Interviewer: The target is a GFA family protein from Roseobacteraceae: MTLACHCLDCQRMSASAFSLGAMIPASGFRIVKGRPVARPLPGSRRHHFFCPLCMTLLFTKVEGADERVNVRVTLCDDSSWFTPFVETMTQDRLPWAVTPAVHSYDAFPTPAEFQRLLAEFARWGESG

The starting minibinder is: QVIRDKDGNVVFEVDDDDEDDEDDVLILITDEDGDPVIIIYMHADPEKRRFIVVDPNIYQLLAQ

Predicted complex (target, then binder):
Amino acid sequence: MTLACHCLDCQRMSASAFSLGAMIPASGFRIVKGRPVARPLPGSRRHHFFCPLCMTLLFTKVEGADERVNVRVTLCDDSSWFTPFVETMTQDRLPWAVTPAVHSYDAFPTPAEFQRLLAEFARWGESG
Amino acid sequence: QVIRDKDGNVVFEVDDDDEDDEDDVLILITDEDGDPVIIIYMHADPEKRRFIVVDPNIYQLLAQ
């Protein structure tokens, strides 16, 4: 599921109005070579992993939410396929930061809401 | 390292000379059948970097 997150941590980490990514099942995510680097602040549940060569943000793992990895898929050479389906943490949104997201959350969807969003996302992607 | 699609075609290959590079990063993202969907390859040489979608059905992966 594709998303845009407006939280302050995402704004700071991305140096942008929001971060972009896709929630990929952890079972399909593999680091085949190399050691991406994370230096989280103590107590932070979000671990942002960077390329050690150039500090490009590659993916984010959230402590306690191990089923999925938030991969920064707009890194793709052709990211024209990408549209955020869900936007989260709109309570932190910059007033001018508008996205085409179909669903907006003041905070985050619950686990039950997330499962419903996945089913909707599957249908939405088929129409594209 | 050689990555193949479901038809056996090579979709990505790390050169033998590049196997010594300690700073490169290769990330593979597969669907539930184990077929490649996304490859991210970070390398010091910009001509060797790849950020590619190898399966046009990427939305099926993202709906899992």
């Amino acid at each position: 599921m594709t998303l845009a997150c407006h939280c302050l941590d995402c704004q700071r980490m991305s140096a942008s109005a929001f971060s972009l990514g896709a929630m990929i099942p952890a079972s399909g995510f593999r680091i085949v070579k190399g050691r991406p680097v994370a230096r989280p602040l103590p107590g932070s549940r979000r671990h942002h992993f960077f390329c050690p060569l150039c500090m490009t943000l590659l993916f984010t793992k959230v402590e306690g939410a191990d089923e999925r990895v938030n991969v920064r898929v707009t890194l793709c050479d052709d990211s024209s396929w990408f549209t955020p389906f869900v936007e989260t943490m709109t309570q932190d949104r910059l007033p001018w930061a508008v996205t085409p997201a179909v669903h907006s959350y003041d905070a985050f969807p619950t686990p039950a809401e997330f499962q419903r969003l996945l089913a909707e996302f599957a249908r939405w992607g088929e129409s594209g | 390292q050689v990555i193949r699609d479901k038809d056996g075609n090579v979709v990505f290959e790390v050169d033998d000379d590049d196997e010594d590079d300690e700073d490169d990063v290769l990330i593979l993202i597969t669907d539930e059948d184990g077929d490649p969907v996304i490859i991210i390859y970070m390398h010091a040489d910009p001509e060797k970097r790849r950020f590619i979608v190898v399966d046009p059905n990427i939305y099926q992966l993202l709906a899992q």

All structures and changes in binding here come from computation, not measurement.

The first trial gives the binder isoleucine in place of Leu26, phenylalanine in place of both Val53 and Leu62, and valine in place of Gln64. What do the originals touch?

Designer: Leu26 meets target Val32 and Lys33; Val53, target Cys76 and Trp81; Leu62, target Met1, Ala22, Trp81 and Phe121; and Gln64, target Pro25 and Arg68. The variant ranks worse than the start, which remains the template, our best design so far. Phe62 reaches more of the target, but Phe53 loses its contacts and Val64 leaves target Pro25. Those losses may outweigh the gain.

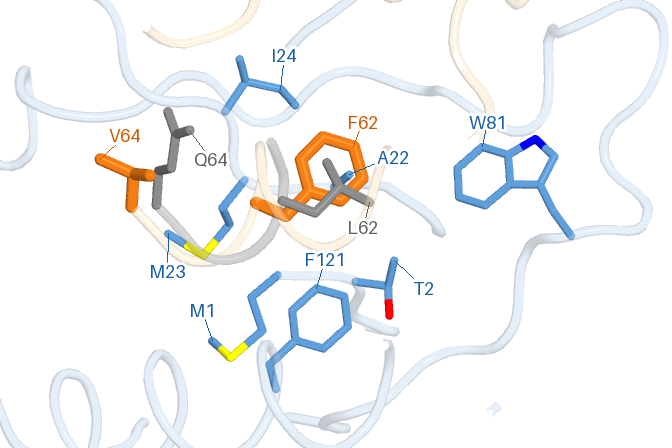
Phenylalanine in place of Leu62 and valine in place of Gln64, with old side chains gray, new ones orange, and target residues including Ile24, Trp81 and Phe121 blue. In every panel, a dashed line is a polar contact in that particular model; the text counts only contacts that most of the models share.

Interviewer: What about glutamate in place of Asp21?

Designer: This binder loop residue has a backbone hydrogen bond to target Lys33. Predicted binding is unchanged, so Asp21 stays. Glutamate keeps the bond, which presumably does not depend on side-chain length.

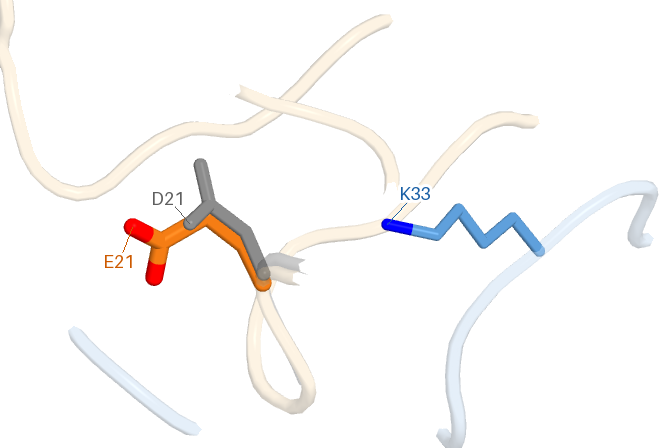
Glutamate in place of Asp21, with target Lys33.

Interviewer: And methionine in place of Ile40?

Designer: Ile40, on the binder's fourth strand, only grazes target Leu58 and Val71. The variant scores above the template and replaces it. Methionine packs against both residues, probably because its longer, flexible side chain reaches a hydrophobic surface that isoleucine falls short of.

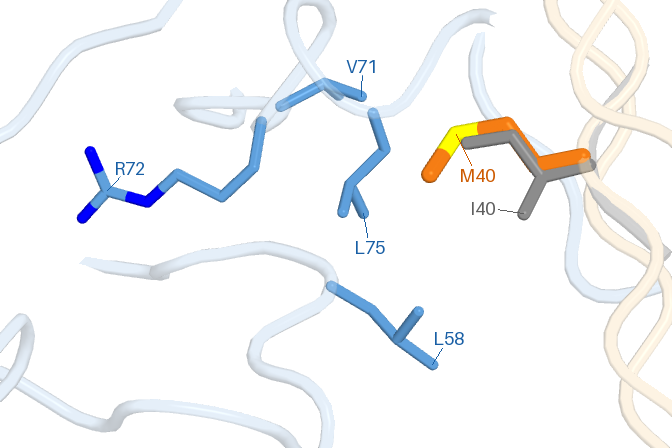
Methionine in place of Ile40, with target Leu58 and Val71.

Interviewer: How does valine fare in place of Phe51?

Designer: Phe51, on the fifth strand, rests on target Leu75 and Cys76 and hydrogen-bonds through its backbone to Asp77. The two designs rank about equally, so the template stands. Valine preserves these contacts, suggesting the ring is dispensable.

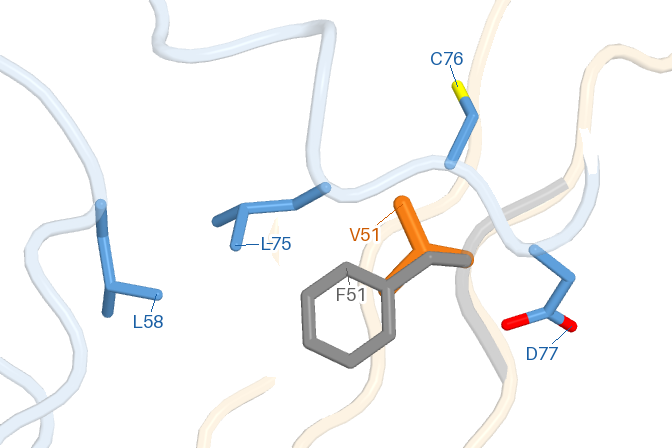
Valine in place of Phe51, with target Leu75, Cys76 and Asp77.

Interviewer: Lysine in place of Glu32?

Designer: Glu32 sits in a binder loop with no lasting target contact. Predicted binding is unchanged, and glutamate stays. Lysine is also clear of the target, likely explaining why reversing the charge matters little.

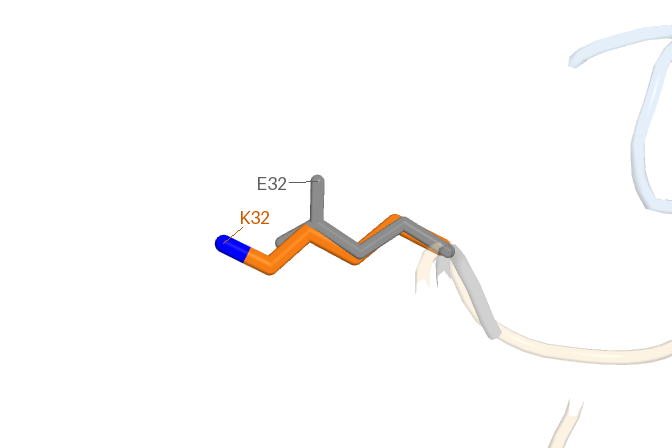
Lysine in place of Glu32, with no target residue near enough to show.

Interviewer: What of lysine in place of Tyr59?

Designer: Tyr59, in the binder's helix, hydrogen-bonds to the backbone of target Trp81 and lies against Phe121, Trp124 and Gly125. The variant scores level with the template and is set aside. Lysine lies along target Phe121, Ala122 and Trp124 and bonds to the Trp124 backbone, perhaps an even trade.

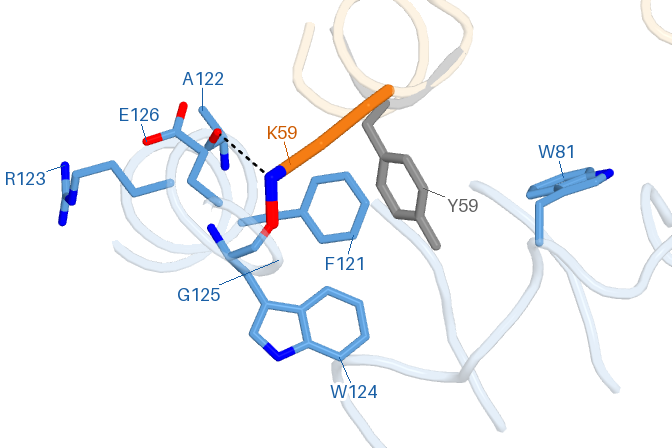
Lysine in place of Tyr59, with target Trp81, Phe121, Ala122 and Trp124.

Interviewer: And aspartate in place of Tyr59?

Designer: The same tyrosine contacts are at stake. The ranking hardly moves, and tyrosine stays. Aspartate only brushes target Phe121 and Gly125, so the ring's packing seems to contribute little.

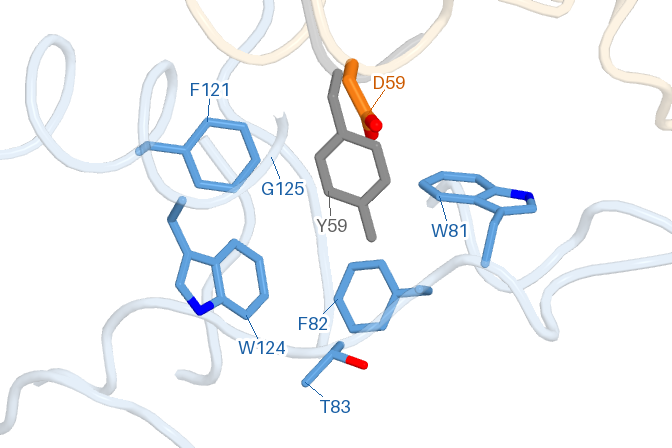
Aspartate in place of Tyr59, with target Trp81, Phe121 and Gly125.

Interviewer: Asparagine in place of Asp24?

Designer: Asp24, on the binder's third strand, packs against target Lys33 and forms a salt bridge with it. Predicted binding is unchanged, as is the template. Neutral asparagine loses the bridge, while binder Glu19 gains a backbone hydrogen bond to that lysine. Either this compensates or the bridge is worth little.

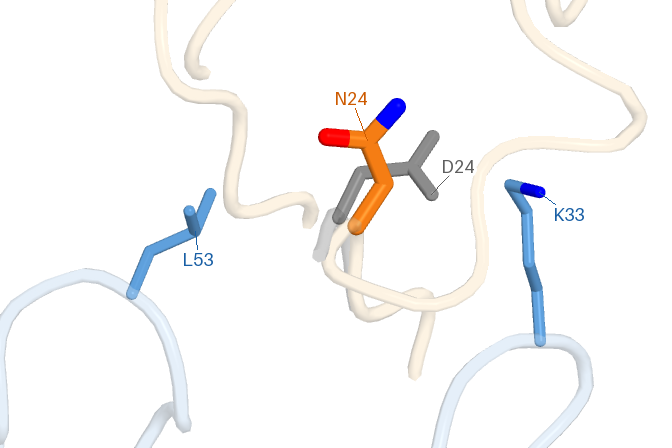
Asparagine in place of Asp24, with target Lys33 and Leu53.

Interviewer: What happens with glutamate in place of Ile38 and histidine in place of Ile52?

Designer: Both strand residues make only glancing contact, Ile38 with target Val73 and Cys76, and Ile52 with target Asp77. The pair scores below the template and is dropped. Glu38 settles against target Cys76, while His52 has no stable partner. A charge beside a nonpolar patch may be costly, as may losing two strand-favoring isoleucines.

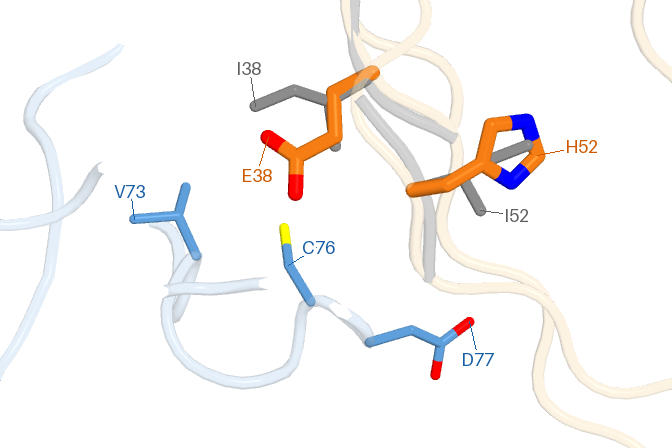
Glutamate in place of Ile38 and histidine in place of Ile52, with target Val73, Cys76 and Asp77.

Interviewer: Glutamate in place of Met40, with tyrosine in place of Met42?

Designer: Met40 covers target Leu58 and Val71, and its strand neighbor Met42 covers target Cys51, Cys54 and Thr56. This trial is predicted to weaken binding, so both methionines stay. Glu40 scarcely reaches the old partners, while Tyr42 meets target Cys51 and Leu58. A carboxylate probably suits this greasy patch poorly, though tyrosine's bulk could share the blame.

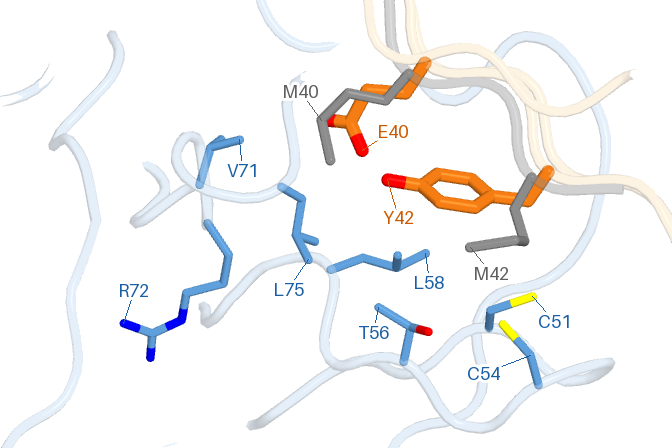
Tyrosine in place of Met42 and glutamate in place of Met40, with target Cys51, Leu58 and Val71.

Interviewer: How about glutamine in place of Glu13 and histidine in place of Tyr59?

Designer: Glu13, on the second strand, is off the interface, while Tyr59 still meets target Trp81, Phe121, Trp124 and Gly125. Predicted binding is improved, and both substitutions enter the template. His59 keeps the packing and trades the bond to target Trp81 for bonds to the backbones of Phe121 and Gly125. These may help, but Gln13, though it makes no stable contact, cannot be ruled out.

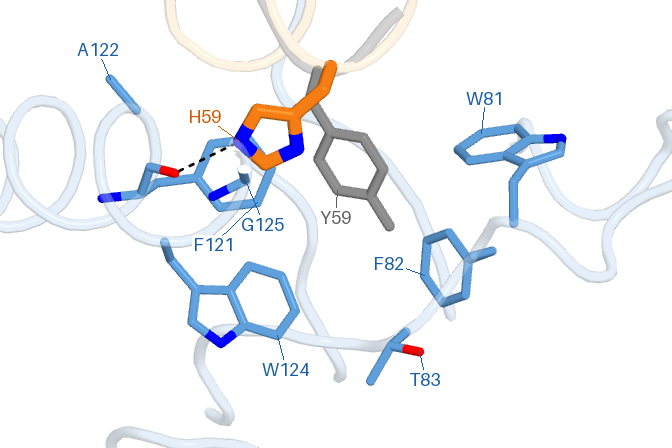
Histidine in place of Tyr59, with target Phe121, Trp124 and Gly125.

Interviewer: Isoleucine in place of Met40, and arginine in place of His59?

Designer: Met40 sits on target Leu58 and Val71, and His59 holds the contacts just described. The variant ranks worse and is discarded. Ile40 again falls short, and Arg59 touches target Trp124 and Gly125 without histidine's hydrogen bonds. The earlier trial at position 40 suggests that isoleucine explains at least part of the drop.

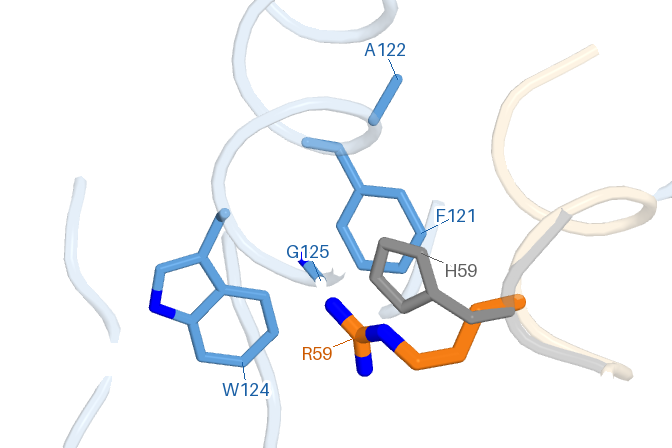
Arginine in place of His59, with target Phe121, Trp124 and Gly125.

Interviewer: What about serine in place of Val25 and tryptophan in place of Gln64?

Designer: Val25, on the third strand, nestles against target Pro36, Cys51 and Pro52. The terminal Gln64 bonds through its backbone to target Arg68. Predicted binding is reduced, so neither is kept. Trp64 retains that bond and adds target Pro25 and Gly28, but small, polar Ser25 loses its packing, and binder His59 loses its hydrogen bonds. Either loss could be responsible.

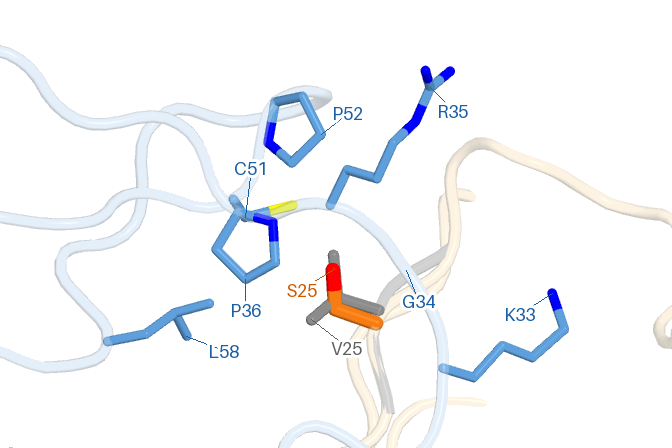
Serine in place of Val25, with target Pro36, Cys51 and Pro52.

Interviewer: Now valine in place of both Asp24 and Phe51, serine in place of Asp55, and leucine in place of Ile58?

Designer: Asp24 pairs with target Lys33, Phe51 meets target Leu75 through Asp77, and the helix residue Ile58 leans on target Trp81. Asp55, in a loop, has no regular partner. The combination scores above the template and takes over. Val24 keeps the packing without the salt bridge, binder Val51 and Leu58 keep their predecessors' partners, and Ser55 stays free. A backbone bond to target Lys33 shifts from binder Asp21 to Asp16. The contacts do not clearly explain the gain.

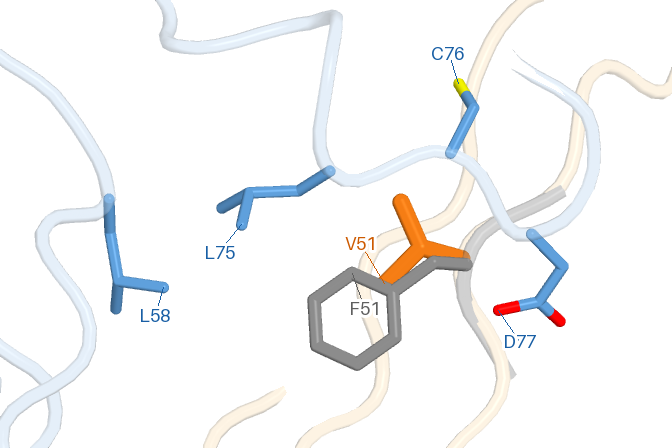
Valine in place of Phe51, with target Leu75, Cys76 and Asp77.

Interviewer: Valine in place of Gln1?

Designer: The binder's first residue just skims target Val32. The variant ranks alongside the template, so glutamine stays. Valine makes no lasting contact, and the position appears peripheral.

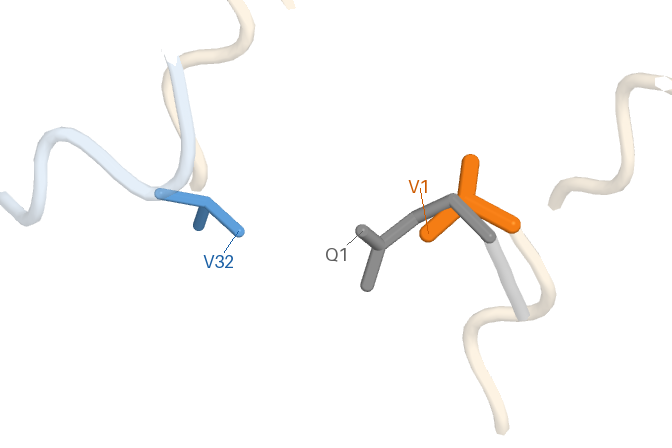
Valine in place of Gln1, with target Val32.

Interviewer: What of isoleucine in place of Met42, histidine in place of Val51, glycine in place of binder Leu58, and phenylalanine in place of Leu62?

Designer: Met42 touches target Cys51, Thr56 and Leu58, and Val51 meets target Leu75 through Asp77. Both binder leucines rest on target Trp81, with Leu62 also meeting target Met1 and Phe121. This design ranks far worse and is dropped. His51 loses the packing and backbone bonds, Gly58 loses contact, and Ile42 gives up target Thr56, although Phe62 spreads further. Several anchors probably loosen together, and glycine may also destabilize the helix.

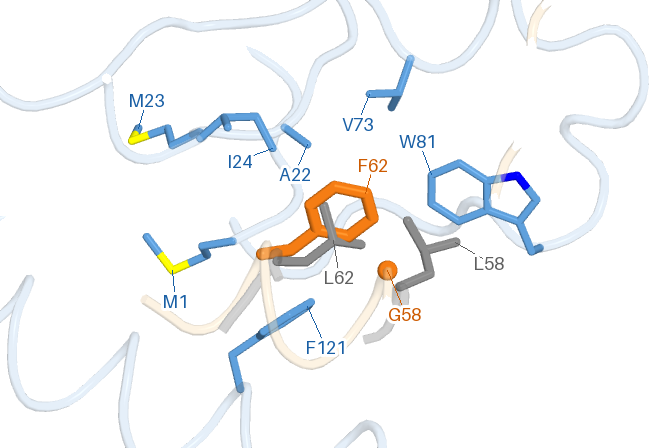
Phenylalanine in place of Leu62 and glycine in place of Leu58, with target Ile24, Trp81 and Phe121.

Interviewer: And aspartate in place of both Glu19 and Val24, glutamate in place of Asp35, and histidine in place of Val51?

Designer: Glu19 and Val24 both contact target Lys33, Asp35 sits free in a loop, and Val51 meets target Leu75 through Asp77. The variant scores below the template, which stands. Asp19 keeps its backbone bond, Asp24 restores the salt bridge, Glu35 stays free, and His51 retains valine's contacts this time. Binder Asp16 and Arg49 lose hydrogen bonds to the target, which may matter, but the cause is unclear.

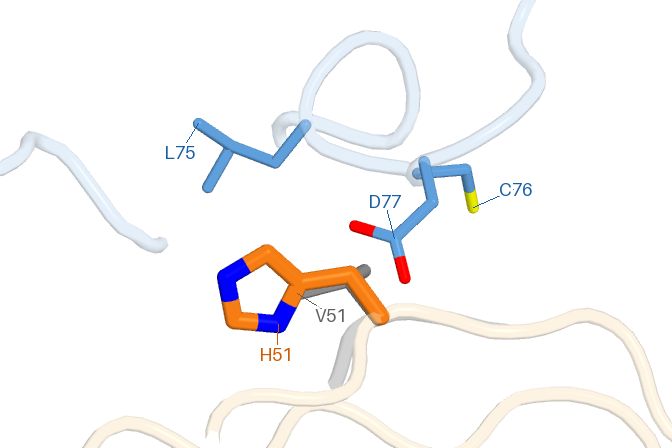
Histidine in place of Val51, with target Leu75, Cys76 and Asp77.

Interviewer: Which design is best overall?

Designer: The one carrying Gln13, Val24, Met40, Val51, Ser55, Leu58 and His59, which ranks far better than the start and has a confidently predicted interface: QVIRDKDGNVVFQVDDDDEDDEDVVLILITDEDGDPVIIMYMHADPEKRRVIVVSPNLHQLLAQ

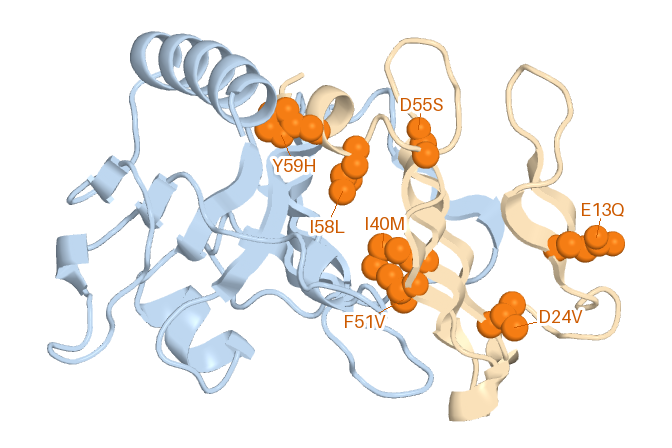
The final complex, with the target pale blue, the binder pale orange, and side chains that differ from the start as orange spheres.

Interviewer: What does this target want from a binder?

Designer: The predictions favor backbone pairing surrounded by nonpolar packing. Binder residues 26, 28 and 30 pair with the target between Gly28 and Lys33, and position 51, as valine or phenylalanine, pairs with target Asp77. The clearest preference is for a long, flexible hydrophobic side chain at 40, where methionine reaches target Leu58.

Less certainly, since the evidence comes from combined substitutions, they favor valine at 25, methionine at 42, and aliphatic residues at binder 58 and 62 against target Trp81. Position 59 is tolerant, with histidine possibly helpful, and the salt bridge at 24 seems optional. The choices to avoid, each seen only in lower-ranked combinations, include glutamate at 38 or 40, serine at 25, histidine at 51, glycine at 58 and phenylalanine at 53 or 62.